# Shaping a minibinder against the antitoxin HicB

Our target is the antitoxin HicB from Acidipropionibacterium, possibly just one domain of it. Its sequence: MTVHQARTWVDTDGVWTIEVPSLTSPAPDGTSVPATGAATSWSGVESSARDLIAAWIDAEPGDVQVEVHVVVPDIVIELWHEGHDLEEQARRDLDRAARIRRHAASLARDAGYPSGATALALGISQQRVAQLAPGRRGRSGAGG

The site spans strands, their neighboring loops and a helical stretch around target W56. We start from this 72-residue minibinder: MKELYEKFLKFLKKYVTPEELEEFKKSKELKKAYSTLEEIEKDAGFISDSTLDKFARELAFKLKIERRKKAA

Predicted starting complex, target first:
């Protein structure tokens, strides 16, 4: 099954361009011109692409498989990528912060500070200390 | 005025021969494409060269395919 590739973008007048690069025809000057269609709305793009391809290959539109690729200005992609990279760095920083906070709570508990004293010192709840440094280490039946 | 029509034909000339142009100028398909271009210009307040070009490419393609089918 052949899946045709169509490219689409919108102009400043709101009209969508549809291009199917694999389907070409010669212009009078000898240049090769890709099959081109138009849609007046985004919702019409896929059906317009399907109709264009169907006409070229002499098939019914319902028998055409098309994958539509939306082309945007490079700056849109660049800004999106920048935002994504910042988000990924923030996640890494949050993960590191969580590991450091867990280590701090564990050090206090290992140094003999009970959960209540640890919570007061760190400015968090005792429940949070238990989450960060879970433990029965100081609660064994041996009175440790 | 007919400025939009003549501009559209200028773009269409890029994709068709002079003989095809005279045939296509009589076609129902060209009249329909032009009517749509007028609606776009009315709605947007202008029409881009890119839109004129893509309508010309689409029209030329469709009419050439129809000619090929009739010749077969």

All structures and outcomes here are computed, so any change in binding is predicted, not measured.

## Helix 4 and the loops

Our first candidate, K64F in binder helix 4, scores far above the start. With lysine, the model cannot place the binder reliably. With phenylalanine it can, and the ring rests against target S25, P26 and W56. Proline and tryptophan plausibly suit an aromatic neighbor better than a charged one. This becomes the current lead.

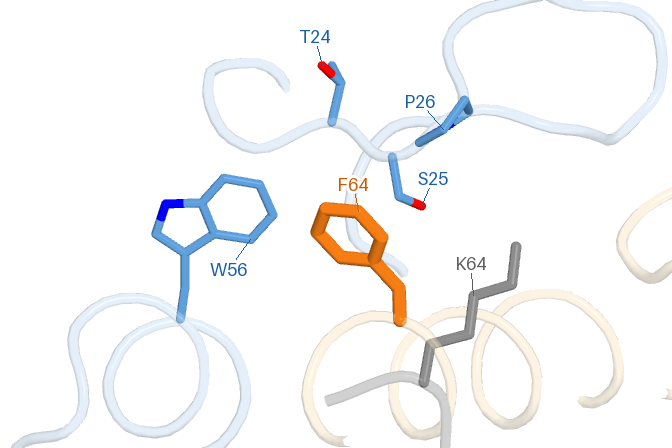
K64F near target S25, P26 and W56, with the old side chain gray, the new one orange and the target's residues blue. These views use one predicted model apiece and draw its polar contacts as dashes; a bond that most other predictions lack is treated as absent in the text.

With E58D, in the same helix, the modelled interaction gets weaker. Glutamate lies against target G37, whereas the shorter aspartate only grazes T36, G37 and L52, suggesting a looser fit. We keep glutamate.

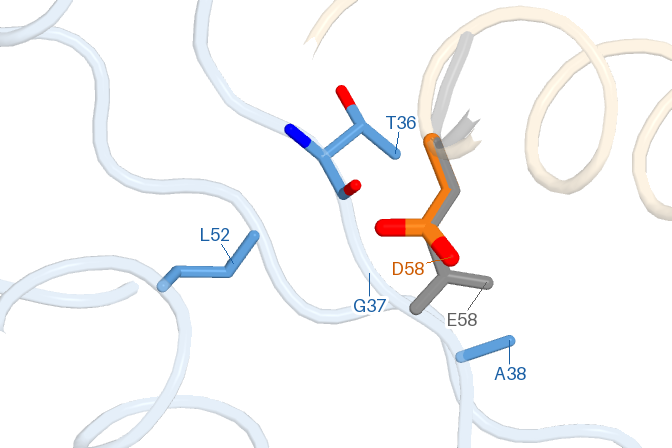
E58D beside target T36, G37, A38 and L52.

V16T, in a binder loop, scores level with the current lead. Valine and threonine are similar in shape and both just brush target P28, so the added hydroxyl seems to matter little. Valine stays.

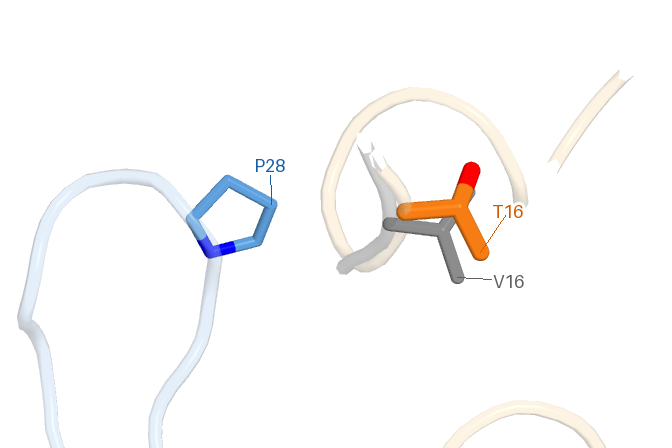
V16T next to target P28.

F46P, in the loop before helix 4, is strongly disfavored by the calculation. Phenylalanine sits against target T12 and D13; with proline, the binder's placement becomes uncertain. Proline restricts the backbone and may distort this loop, so we leave it behind.

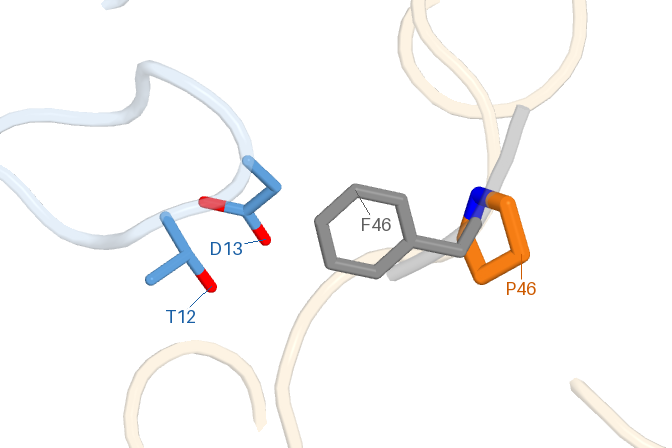
F46P overlaid on the earlier pose, with target T12 and D13.

The next candidate pairs S48A in that loop with R57P in helix 4, and scores far below the current lead. Binder S48 hydrogen-bonds to target D13 through both backbone and side chain. Binder R57 forms a salt bridge with target E19, hydrogen-bonds to T36 and touches V33. The variant has no dependable binding mode. Lost polar contacts or a proline-disrupted helix could be responsible, but we cannot separate the swaps, and keep neither.

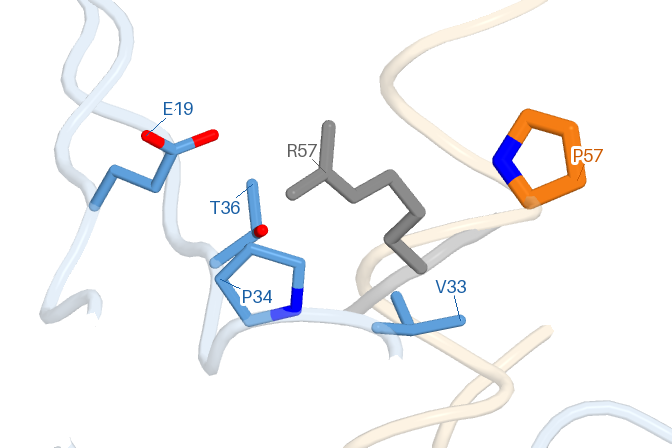
R57P overlaid on the earlier pose, with target E19, V33, P34 and T36.

With K69E, near the end of helix 4, the modelled interface deteriorates. A salt bridge to target D58 gives way to two negative charges close together, which probably repel. Lysine remains.

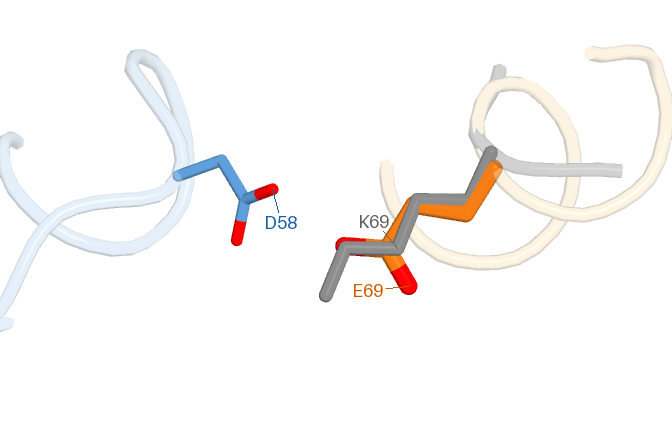
K69E facing target D58.

Combining the loop swap I47R with K69H is heavily disfavored by the calculation. Isoleucine only skims target D13, while lysine pairs with target D58, a job that mostly neutral histidine does less well. The model loses its hold on the complex, and we cannot say which swap is responsible. Both are dropped.

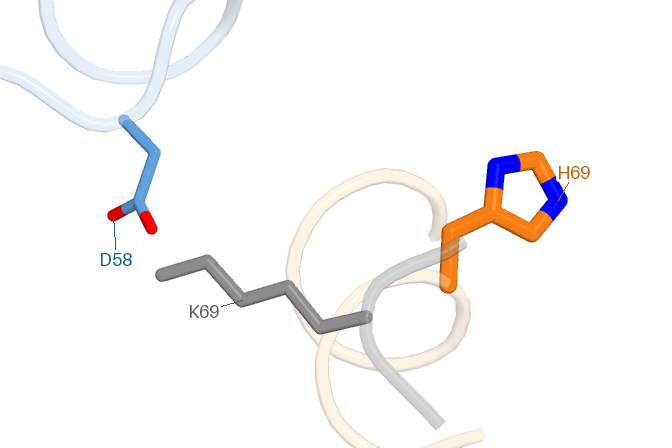
K69H overlaid on the earlier pose, with target D58.

R68L, also in helix 4, scores below the current lead. Arginine lies along target W56 and hydrogen-bonds to its backbone. Leucine is shorter, has no side-chain donor and makes no lasting contact, which likely explains the loss. Arginine stays.

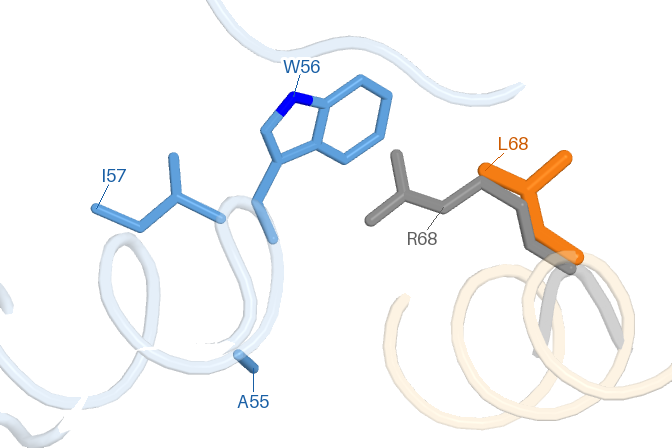
R68L near target A55, W56 and I57.

## Helix 1 and target V33

For Y15E, in binder helix 1, the modelled interaction gets much weaker. Tyrosine leans on target V33, and with glutamate the binder no longer docks convincingly. A charge is probably a poor replacement for a ring beside valine, and we discard it.

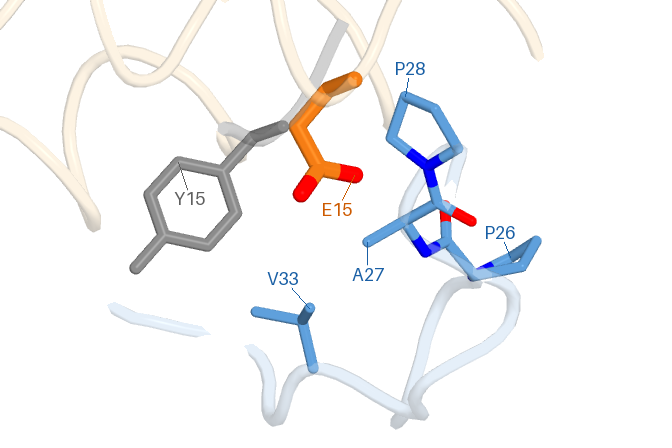
Y15E overlaid on the earlier pose, with target P26, A27, P28 and V33.

Y15K brings the opposite charge and scores far below the current lead. The tyrosine's contact with target V33 again gives way to an uncertain placement. Since both charges fare poorly, the ring's bulk or nonpolar surface probably matters, and tyrosine remains.

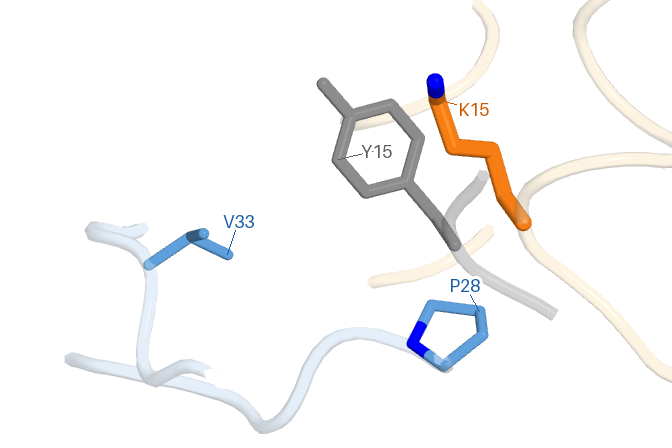
Y15K beside target P28 and V33.

## The target's strands and nearby loops

With K54T in helix 4, the modelled interface improves. Lysine forms a salt bridge with target D11, hydrogen-bonds to T17 and touches W16, T17 and A38. Threonine keeps the hydrogen bond and the packing with T17 and A38. Elsewhere, binder S48 gains a hydrogen bond to target D11 and binder E58 one to the backbone of target A38, while binder K69 loses its salt bridge. The compact side chain may let the helix settle better against the strands. This is now the current lead.

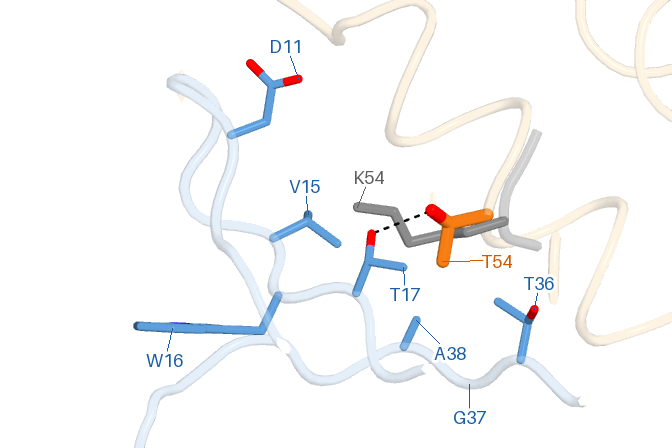
K54T among target D11, V15, W16, T17, T36, G37 and A38.

Back in the loop after helix 1, V16I is sharply disfavored by the calculation. Valine's light touch on target P28 disappears, and isoleucine finds no consistent partner. So small a contact hardly explains so large a drop, though the tolerance of threonine hints that size matters. We keep valine.

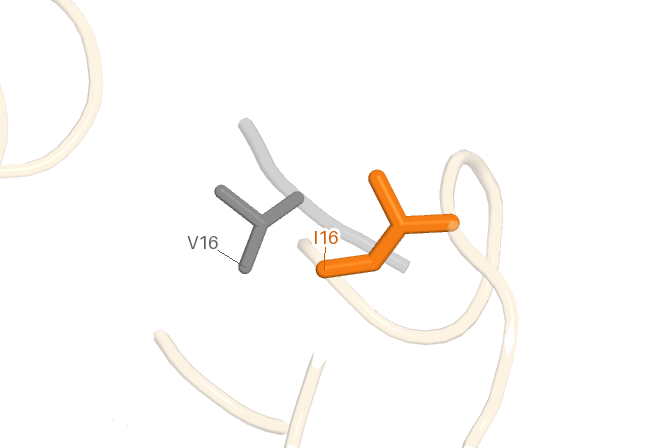
V16I with the old binder overlaid on the new pose, and no target residue close enough to draw.

F46A leaves the modelled interaction essentially unchanged. The ring's packing with target T12 and D13 shrinks to a glancing contact with D13, while binder T51 comes to rest against that aspartate. The ring thus looks dispensable, which points to the backbone as proline's problem in this loop. The current lead stands.

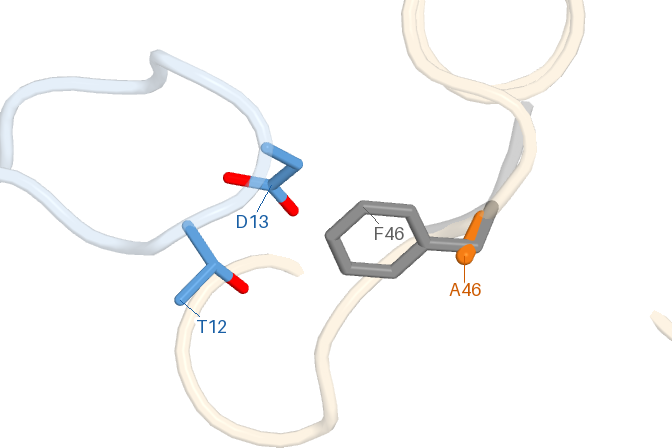
F46A beside target T12 and D13.

F55Y, in helix 4, scores far below the current lead. Phenylalanine presses against target A38; tyrosine leaves the binder without a trustworthy position. There may be neither room nor a polar partner for the hydroxyl, so phenylalanine stays.

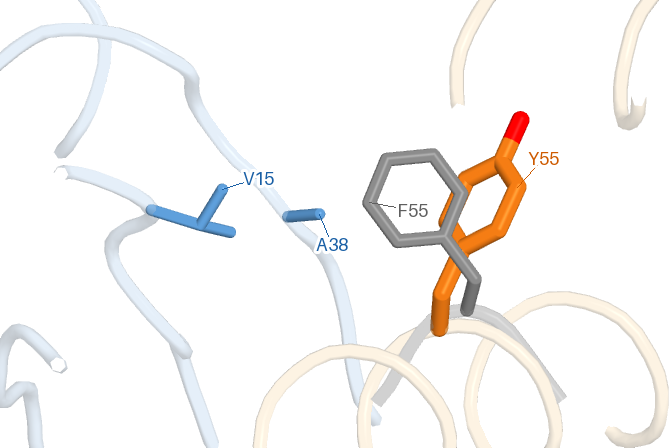
F55Y overlaid on the earlier pose, with target V15 and A38.

With the loop swap I47D, the modelled interface deteriorates severely. Isoleucine makes only faint contact with target D13, yet aspartate leaves the whole arrangement in doubt. Charge repulsion is possible, but the candidate carrying arginine here also fared poorly, albeit with a second swap. Isoleucine may be supporting the binder's own fold, and we retain it.

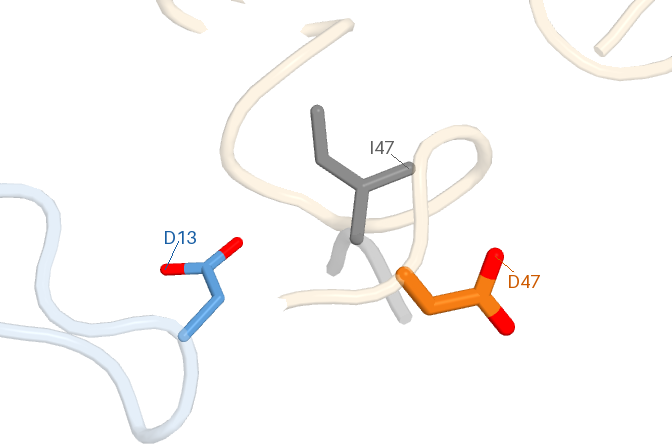
I47D overlaid on the earlier pose, with target D13.

A44Q in helix 3, together with E58N in helix 4, is favored by the calculation. Glutamine rests against target D13, as alanine did. Asparagine keeps glutamate's contact with target G37, but its backbone hydrogen-bond partner is T36 instead of A38. Binder T54 adds packing with target T36, and binder F61 with target A55, while binder S48 loses its bond to target D11. A neutral amide may suit this exposed backbone better than the similarly sized aspartate, but neither swap can take the credit alone. Both enter the current lead.

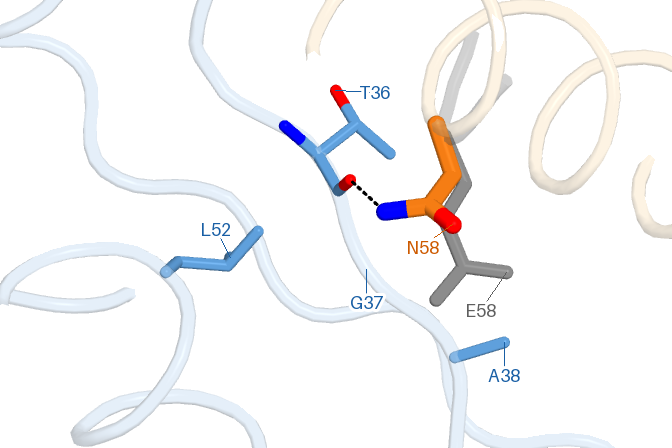
E58N beside target T36, G37, A38 and L52.

S50E, early in helix 4, scores about the same as the current lead. Serine hydrogen-bonds to target D11. Glutamate instead touches and hydrogen-bonds to target W9, but brings its charge close to D11, which regains a bond from binder S48. Gains and costs seem to cancel, and serine stays.

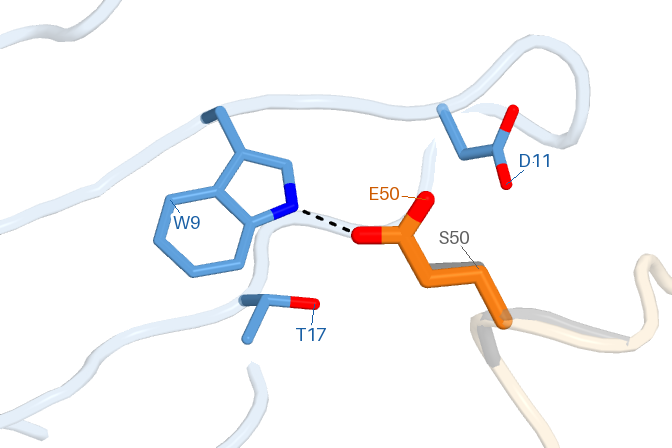
S50E near target W9, D11 and T17.

## The whole interface

The best design carries A44Q, K54T, E58N and K64F. It scores far above the start, and its predicted interface is confident. Its sequence: MKELYEKFLKFLKKYVTPEELEEFKKSKELKKAYSTLEEIEKDQGFISDSTLDTFARNLAFKLFIERRKKAA

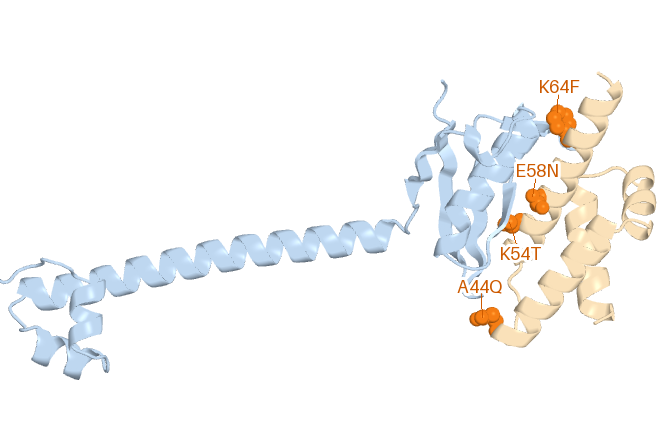
The final complex, with the target pale blue, the binder pale orange and side chains that differ from the start as orange spheres.

So what does HicB want? The predictions favor a helix that gathers nonpolar side chains around target W56: binder F61, I65 and especially F64, with R68 reaching the tryptophan's backbone. They also favor tyrosine at binder position 15 against target V33, and phenylalanine at 55 against target A38.

Along the strands, the favored design is polar. Compact binder T54 bonds to target T17, binder R57 pairs with target E19, and binder N58, tested only alongside Q44, meets the backbone of target T36. The hydroxyls of binder S48, S50 and T51 serve target D11 and D13.

On the binder, the predictions argue against charge at 15, aspartate at 47 or 58, proline at 46, isoleucine at 16, tyrosine at 55, leucine at 68 and glutamate at 69. There is some latitude for threonine at 16, alanine at 46 and glutamate at 50.